The starting design was a 63-residue minibinder that lay with its first helix against the target, a four-helix bundle protein from an unclassified Bacteroidota bacterium.

Target sequence: MSELRPRTKRFAVAIFRFCDALPEGPSVRVIRRQLMRSASSIGANYRAACHARSRAEFLSKMSVAEEEADETEYWLELLDELDHAPEVPLSKLRDEAHQITSMIIASIKTARKEQ

Starting design: MTQDEYELEFIIGIYVAQKRGDREALERYLRALEEAIEAEVRAGRDARGFREIREYLRAYLAR

A model of the two together, with the target as the first chain:
């Protein structure tokens, strides 16, 4: 299992590369911007959680990372429904986003149990 | 990196290279896939995902 900090960074890079290759268009332009923001925010908030000075701060930052991961999945779903990118790269990105979300949720559950 | 992470890198890299018409990069990805498949087989691990990507890329390059 890969460490989440480098994994979320690699995911953001993959999203940026994918977005740079998307076609032009007004709906694509909106989605691309939002997708790049939300995907990169996952890792940024996870990194902030790693530097948290309390369990409450950790949970707060992890909750934001979870929200950004869910939003990232939403933008990928829109690209799929609007048929703006091929199925294979989209589904692989959605799978990775889902795995990252699951790891974040598991970390939140563990931190809550430890009080 | 997990196998899923390597597959994502291959898939995104190939997609970008296809959009740019960069046949040289696609050939490099094909060679890297062959090496990855050999490494997984040598380690006794399942290489199905890498083989599927390889077959897709081979079909694309044959055009």
């Amino acid at each position: 299992m890969s460490e989440l900090r480098p994994r979320t960074k690699r995911f953001a890079v993959a999203i940026f590369r994918f977005c740079d290759a998307l076609p032009e268009g007004p709906s694509v332009r909106v989605i691309r911007r939002q997708l790049m923001r939300s995907a990169s925010s996952i890792g940024a908030n996870y990194r902030a959680a790693c530097h948290a000075r309390s369990r409450a701060e950790f949970l707060s930052k992890m909750s934001v990372a979870e929200e950004e991961a869910d939003e990232t999945e939403y933008w990928l779903e829109l690209l799929d429904e609007l048929d703006h990118a091929p199925e294979v790269p989209l589904s692989k990105l959605r799978d990775e986003a889902h795995q990252i979300t699951s790891m974040i949720i598991a970390s939140i559950k563990t931190a809550r149990k430890e009080q | 990196m997990t196998q899923d992470e390597y597959e994502l890198e291959f898939i995104i890299g190939i997609y970008v290279a296809q959009k740019r018409g960069d046949r040289e990069a696609l050939e490099r990805y094909l060679r890297a896939l062959e090496e990855a498949i050999e490494a997984e087989v040598r380690a006794g691990r399942d290489a199905r995902g890498f083989r599927e990507i390889r077959e897709y890329l081979r079909a694309y390059l044959a055009r």

Binder residues Leu8, Ile11, Ile12 and Tyr15 covered a largely nonpolar surface that included the target's Ala14, Phe18, Val88, Pro89 and Leu93. Nearer the binder's N-terminus, Glu5 formed salt bridges with target Arg7 and Arg10, while Asp4 and Glu7 paired with target Lys92. All structures and outcomes described here were computed rather than measured. Each new design was made from, and compared with, the best one so far, termed the baseline.

The first design combined Ile11Asp with Gly13Ala and was predicted to bind more loosely than the baseline. Ile11 had packed against target Val88, Pro89 and Lys92, whereas Gly13 only grazed target Arg17. The variant could not be placed reliably, so its own contacts were unknown. A carboxylate is a poor partner for valine and proline, although the two mutations were not tested separately.

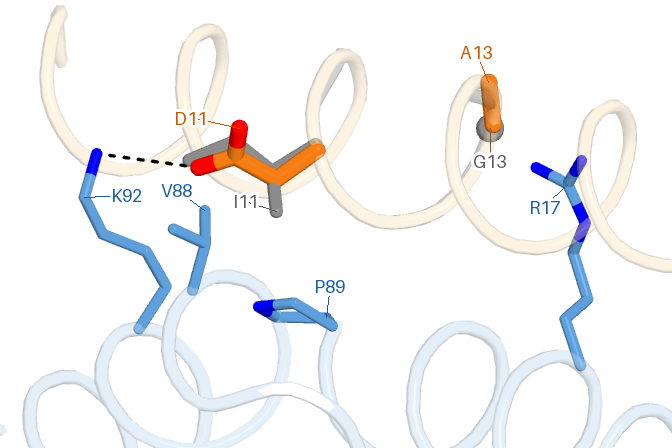
Ile11Asp and Gly13Ala near target Arg17, Val88, Pro89 and Lys92, with old side chains in gray, new ones in orange and target residues in blue. In every panel, a dashed line is a polar contact in that particular model; the description keeps to bonds found in a majority of the models.

With Val16Ile in place, the binder was predicted to fall far short of the baseline. Val16, on the first helix, had rested against target Arg17, and the mutation left no dependable model of the complex. Isoleucine adds only one carbon, so the site may have had little spare room, though the contacts did not establish this.

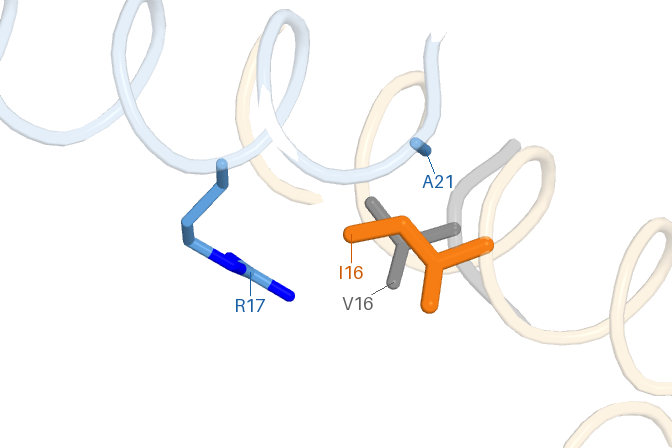
Val16Ile beside target Arg17 and Ala21.

In the design carrying Tyr15Arg and Tyr29Phe, predicted engagement with the target faded sharply, and the binding position became uncertain. The Tyr15 ring had lain among target Phe18, Ala21, Pro86 and Pro89, while Tyr29, on the second helix, scarcely reached target Arg17. Placing a flexible, charged side chain among those nonpolar groups was the more plausible cause, but it was not isolated.

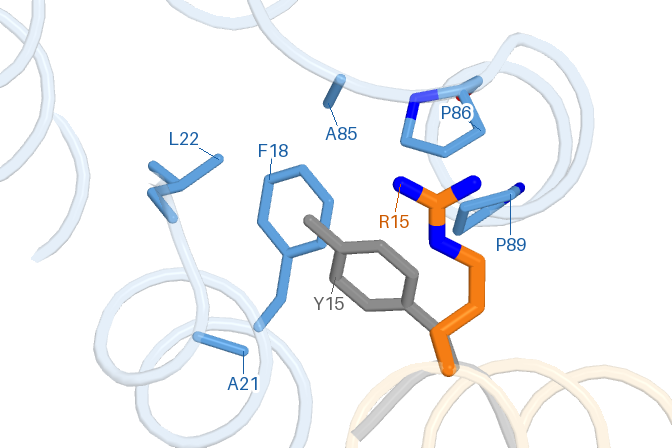
Tyr15Arg, laid onto the baseline pose, among target Phe18, Ala21, Pro86 and Pro89.

Pairing Tyr15Glu with Tyr29Phe also brought a large predicted loss of affinity and no trustworthy pose. Glutamate, like arginine, offers no ring to lay against the target's phenylalanine and prolines. That opposite charges fared alike suggested a preference for nonpolar contact at position 15, although Tyr29Phe was present in both designs and could have contributed.

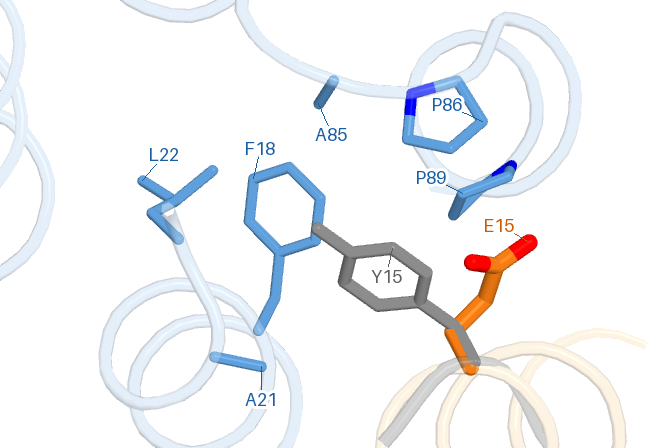
Tyr15Glu, superimposed on the baseline pose, with target Phe18, Ala21, Pro86 and Pro89.

Taken on its own, Thr2Met appeared in the prediction to disfavor binding strongly. Thr2, in the binder's N-terminal loop, had only brushed target Arg7, and the variant had no well-defined placement. So marginal a contact did not explain the result. Threonine often caps the start of a helix, a role that methionine fills poorly, so the cause may have lain within the binder.

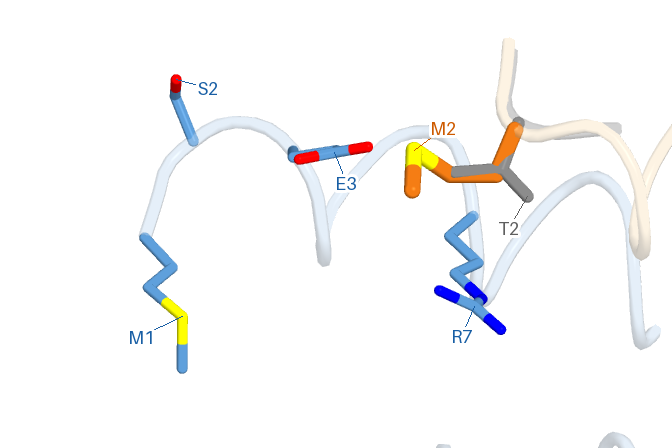
Thr2Met near target Met1, Ser2, Glu3 and Arg7.

The Ile12Leu design was predicted to bind much more loosely. Ile12 had sat in the middle of the nonpolar surface, against target Phe18, Pro89 and Leu93, and no convincing arrangement emerged with leucine there. Because the two side chains have the same composition and differ in where they branch, the result suggested that shape mattered at this position.

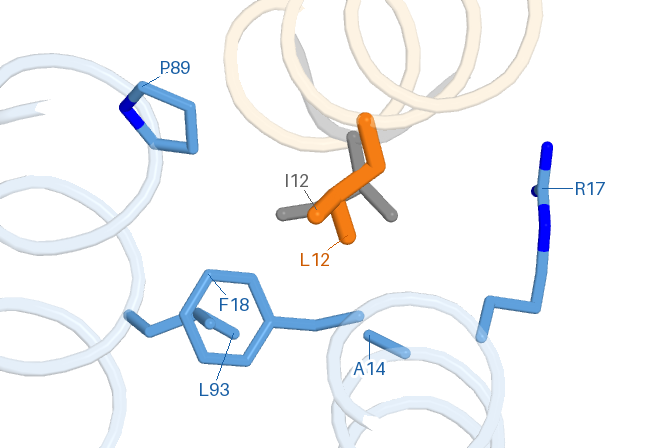
Ile12Leu with target Ala14, Arg17, Phe18, Pro89 and Leu93.

With Leu8His and Ile11Asn together, the binder was expected to underperform the baseline by a wide margin, and its position on the target was unresolved. Leu8 had packed against target Ala14, Lys92, Leu93 and Glu96, and Ile11 lay about one helical turn along. Polar groups are costly to bury without hydrogen-bonding partners, so either mutation, or both, could have been responsible.

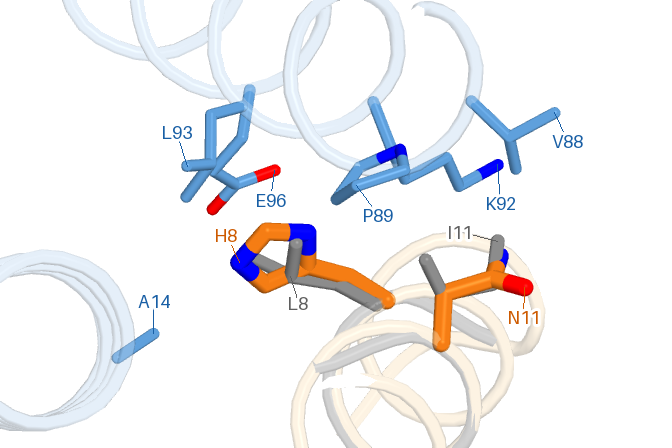
Leu8His and Ile11Asn, laid onto the baseline pose, with target Ala14, Val88, Pro89, Lys92, Leu93 and Glu96.

Modelled engagement dropped steeply with Glu5Asp, which could not be positioned with confidence. Glu5 had packed along target Arg7 and formed salt bridges with both Arg7 and Arg10, despite lying near the like-charged target Glu96. Aspartate keeps the charge but is one methylene shorter, and it may have been unable to reach both arginines.

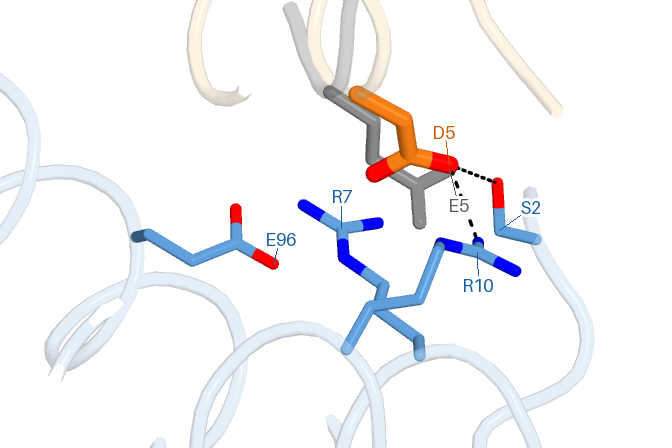
Glu5Asp with target Ser2, Arg7, Arg10 and Glu96.

Leu8Asp carried a large predicted loss of affinity and likewise yielded no reliable complex. It removed the leucine that had rested on target Ala14 and Leu93 and put a negative charge close to target Glu96. The nearby target Lys92 apparently offered too little compensation. This single mutation supported the inference that position 8 favored a nonpolar side chain.

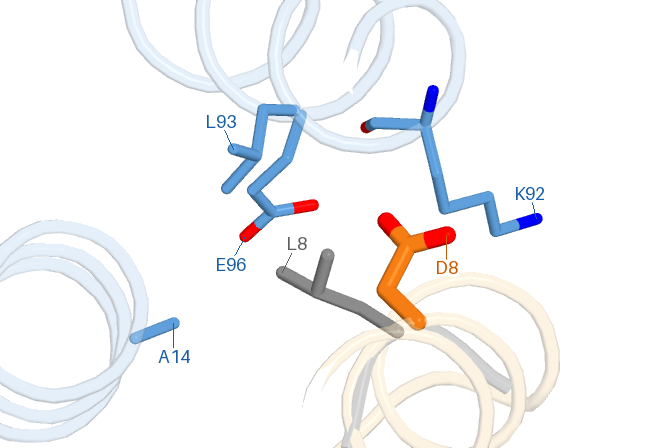
Leu8Asp, overlaid on the baseline pose, among target Ala14, Lys92, Leu93 and Glu96.

Taken together, Met1Gly and Glu5Met were predicted to weaken binding greatly, leaving the pose undetermined. Binder Met1 had packed against target Arg10, and glycine has no side chain to take its place. Methionine at position 5 offers length but cannot form salt bridges. Alongside Glu5Asp, this was consistent with a need for both reach and charge, although the loss of Met1 confounded the comparison.

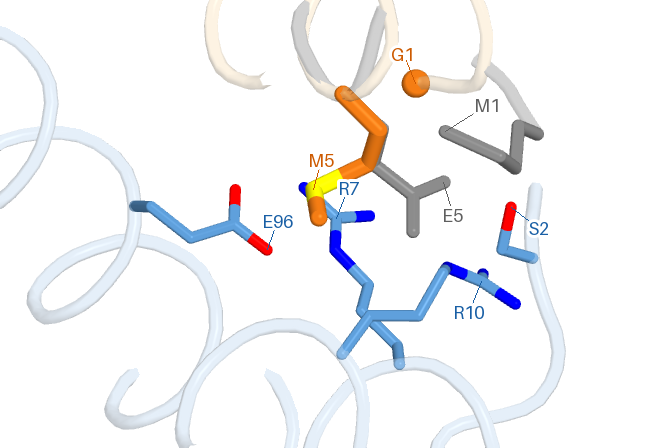
Glu5Met and Met1Gly, laid onto the baseline pose, with target Ser2, Arg7, Arg10 and Glu96.

The Asp4Tyr design was predicted to bind more loosely, and its contacts could not be assigned. Asp4 had formed a salt bridge with target Lys92 and a hydrogen bond with target Gln99. A bulky, neutral ring may have fitted this polar edge poorly. The starting design therefore remained the baseline.

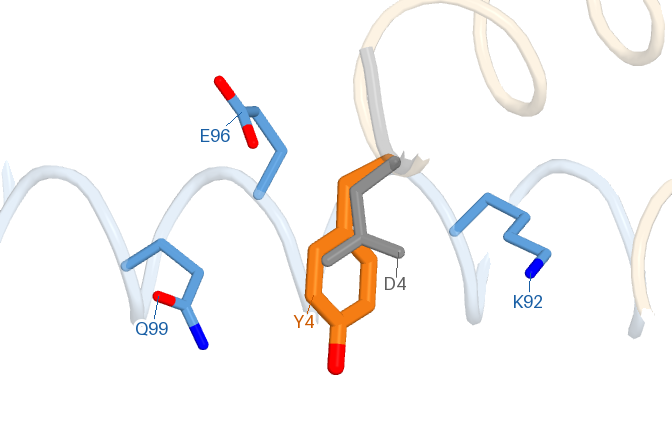
Asp4Tyr beside target Lys92, Glu96 and Gln99.

With Ile11Val and Ala25Leu in place, the binder was predicted to outbind the baseline. Val11 retained the packing that isoleucine had made with target Val88, Pro89 and Lys92, plausibly because it too is nonpolar and beta-branched. Position 25, on the second helix, made no lasting target contact with either side chain. Elsewhere, Asp4 lost its salt bridge to target Lys92, and Ile12 no longer packed on target Pro89. These contacts did not account for the gain, and neither mutation could be credited alone. Both were carried into the new baseline.

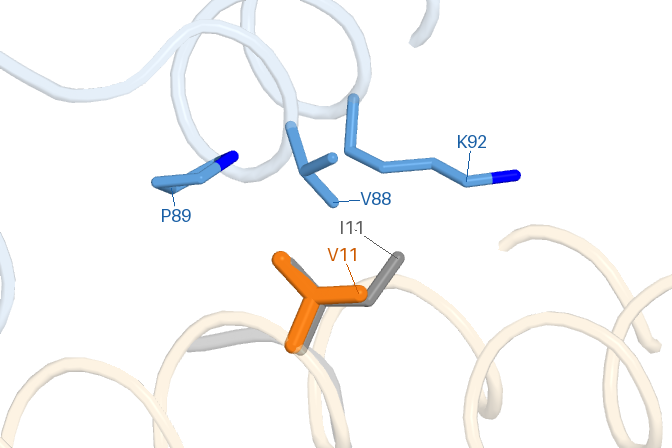
Ile11Val against target Val88, Pro89 and Lys92.

Tyr15Phe, added to that baseline, greatly intensified predicted engagement with the target. Phenylalanine packed against the same target residues as tyrosine had, namely Phe18, Ala21, Pro86 and Pro89. Since only the hydroxyl was removed, that polar group had probably been a liability in these nonpolar surroundings, a reading that also fitted the arginine and glutamate designs. Phe15 was retained in the baseline.

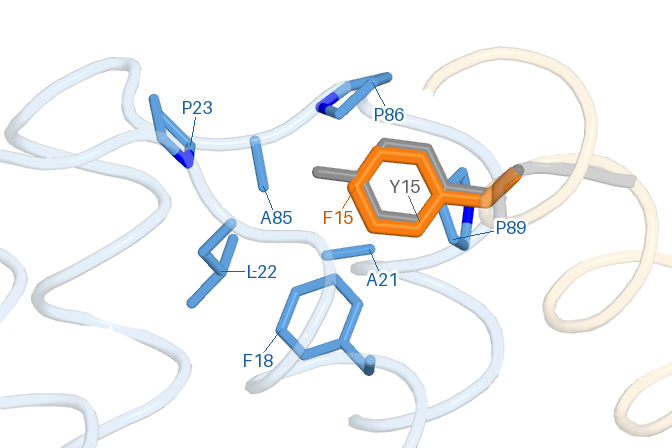
Tyr15Phe among target Phe18, Ala21, Pro86 and Pro89.

Glu7Asp produced a large drop in predicted affinity. Glu7 had formed a salt bridge with target Lys92, whereas the shorter aspartate made only glancing contact with it. Binder Tyr56 gained packing against target Pro86 and Pro89, but this apparently did not make up the difference. As at position 5, a negative charge seemed useful only when it could reach its partner.

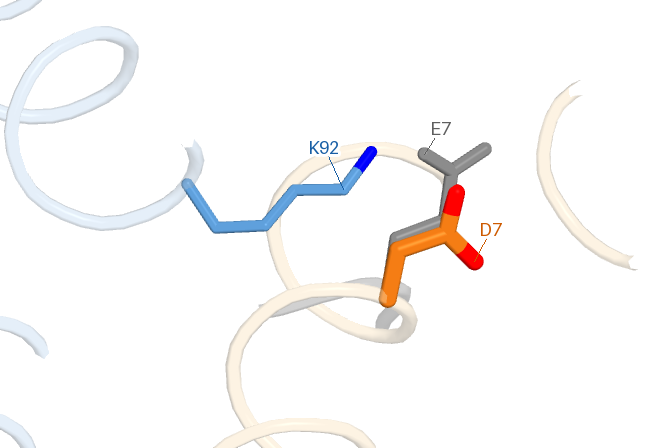
Glu7Asp beside target Lys92.

By itself, Glu24Ala appeared roughly neutral for predicted binding. Neither glutamate nor alanine at this second-helix position was in regular contact with the target, so removing the charge presumably cost the interface little. The mutation was not carried forward.

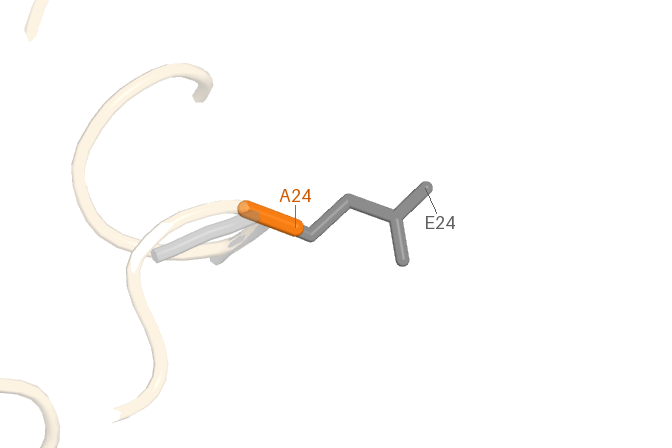
Glu24Ala, with no target residue close enough to be drawn.

Ile12Leu, introduced this time into the baseline containing Val11, Phe15 and Leu25, was again predicted to bind far more loosely. Leucine kept isoleucine's contacts with target Phe18 and Leu93 and also reached target Ala14. However, binder Leu8 lost its own packing on Ala14, while binder Val16 and Lys19 parted from target Arg17 and Ala21, respectively. The different branching seemed to disturb the seating of the whole helix, so that one added contact came at the expense of others.

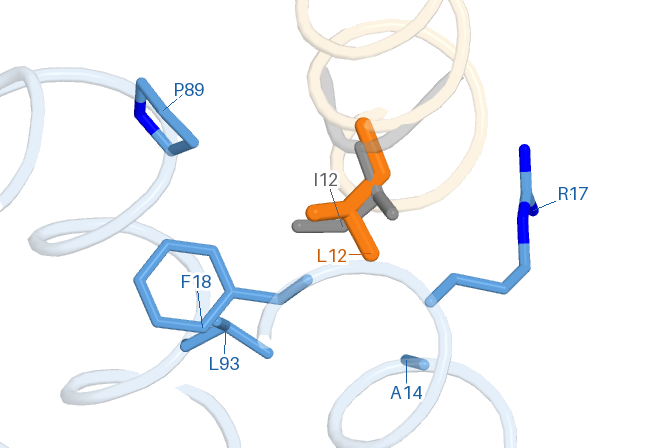
Ile12Leu in the updated baseline, with target Ala14, Arg17, Phe18, Pro89 and Leu93.

With Gln18Met in place, the binder was expected to hold the target more tightly than the baseline did. Position 18 lay on the first helix but had no persistent target contact before or after the mutation. The new contacts arose on the binder's third helix, where Glu52 packed against target Val88 and formed a salt bridge with target Lys92, and Ile53 packed against the same lysine. Methionine may have acted indirectly, by adjusting how the binder's helices sat together. This design became the baseline.

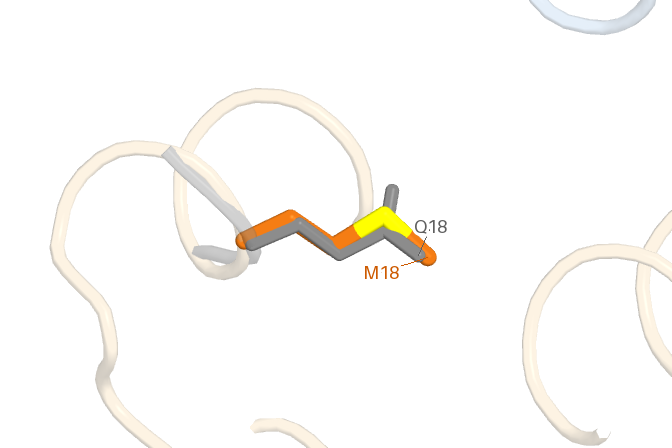
Gln18Met, with no target residue near enough to be shown.

Predicted engagement weakened greatly with Lys19Phe. Lys19 had packed against target Ala21, but phenylalanine found no stable contact, and the binder shifted on the target. Binder Glu5 lost a hydrogen bond to target Ser2, and Glu52 lost both its packing on target Val88 and its salt bridge to Lys92. A rigid ring was probably harder to accommodate at this rim than a flexible lysine, and the mutation was not kept.

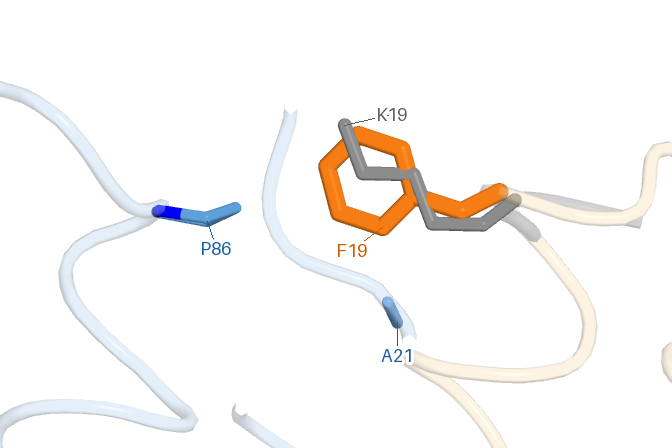
Lys19Phe near target Ala21 and Pro86.

The best design overall thus carried Ile11Val, Tyr15Phe, Gln18Met and Ala25Leu. Its interface was modelled with confidence, and it was predicted to bind far better than the starting design.

Final design: MTQDEYELEFVIGIFVAMKRGDRELLERYLRALEEAIEAEVRAGRDARGFREIREYLRAYLAR

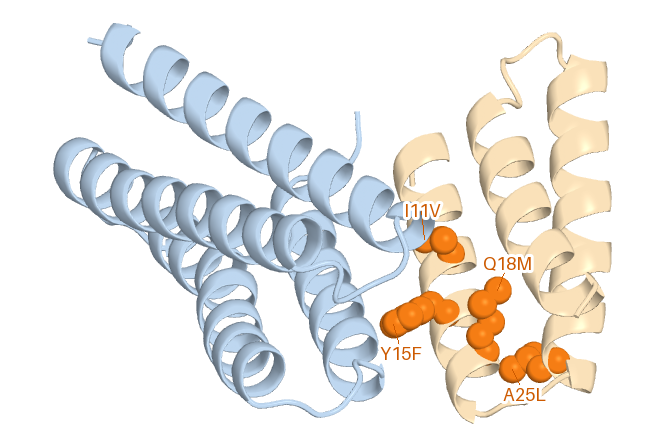
The final complex, with the target in pale blue, the binder in pale orange and the side chains that differ from the start as orange spheres.

For this target, the predictions favored a helix with a closely fitted nonpolar face. Leucine at binder position 8 covered target Ala14 and Leu93, valine at 11 met Val88 and Pro89, isoleucine at 12 met Phe18 and Leu93, and phenylalanine at 15 lay among Phe18, Ala21 and the two prolines. At the margins, they favored glutamates long enough to reach the target's basic residues, with position 5 serving Arg7 and Arg10 and position 7 serving Lys92. The binder's third helix added contacts with the target's Pro86 to Lys92 stretch through Glu52, Ile53 and Tyr56, and Met18 helped without touching the target.

The predictions argued against polar or charged groups on the nonpolar face, including even the tyrosine hydroxyl at position 15, and against shortening either of the first helix's salt-bridging glutamates. They also favored keeping Thr2, avoiding bulky rings at positions 4 and 19, and respecting exact side-chain shape, since leucine at 12 and isoleucine at 16 each brought a large predicted loss despite their conservative chemistry.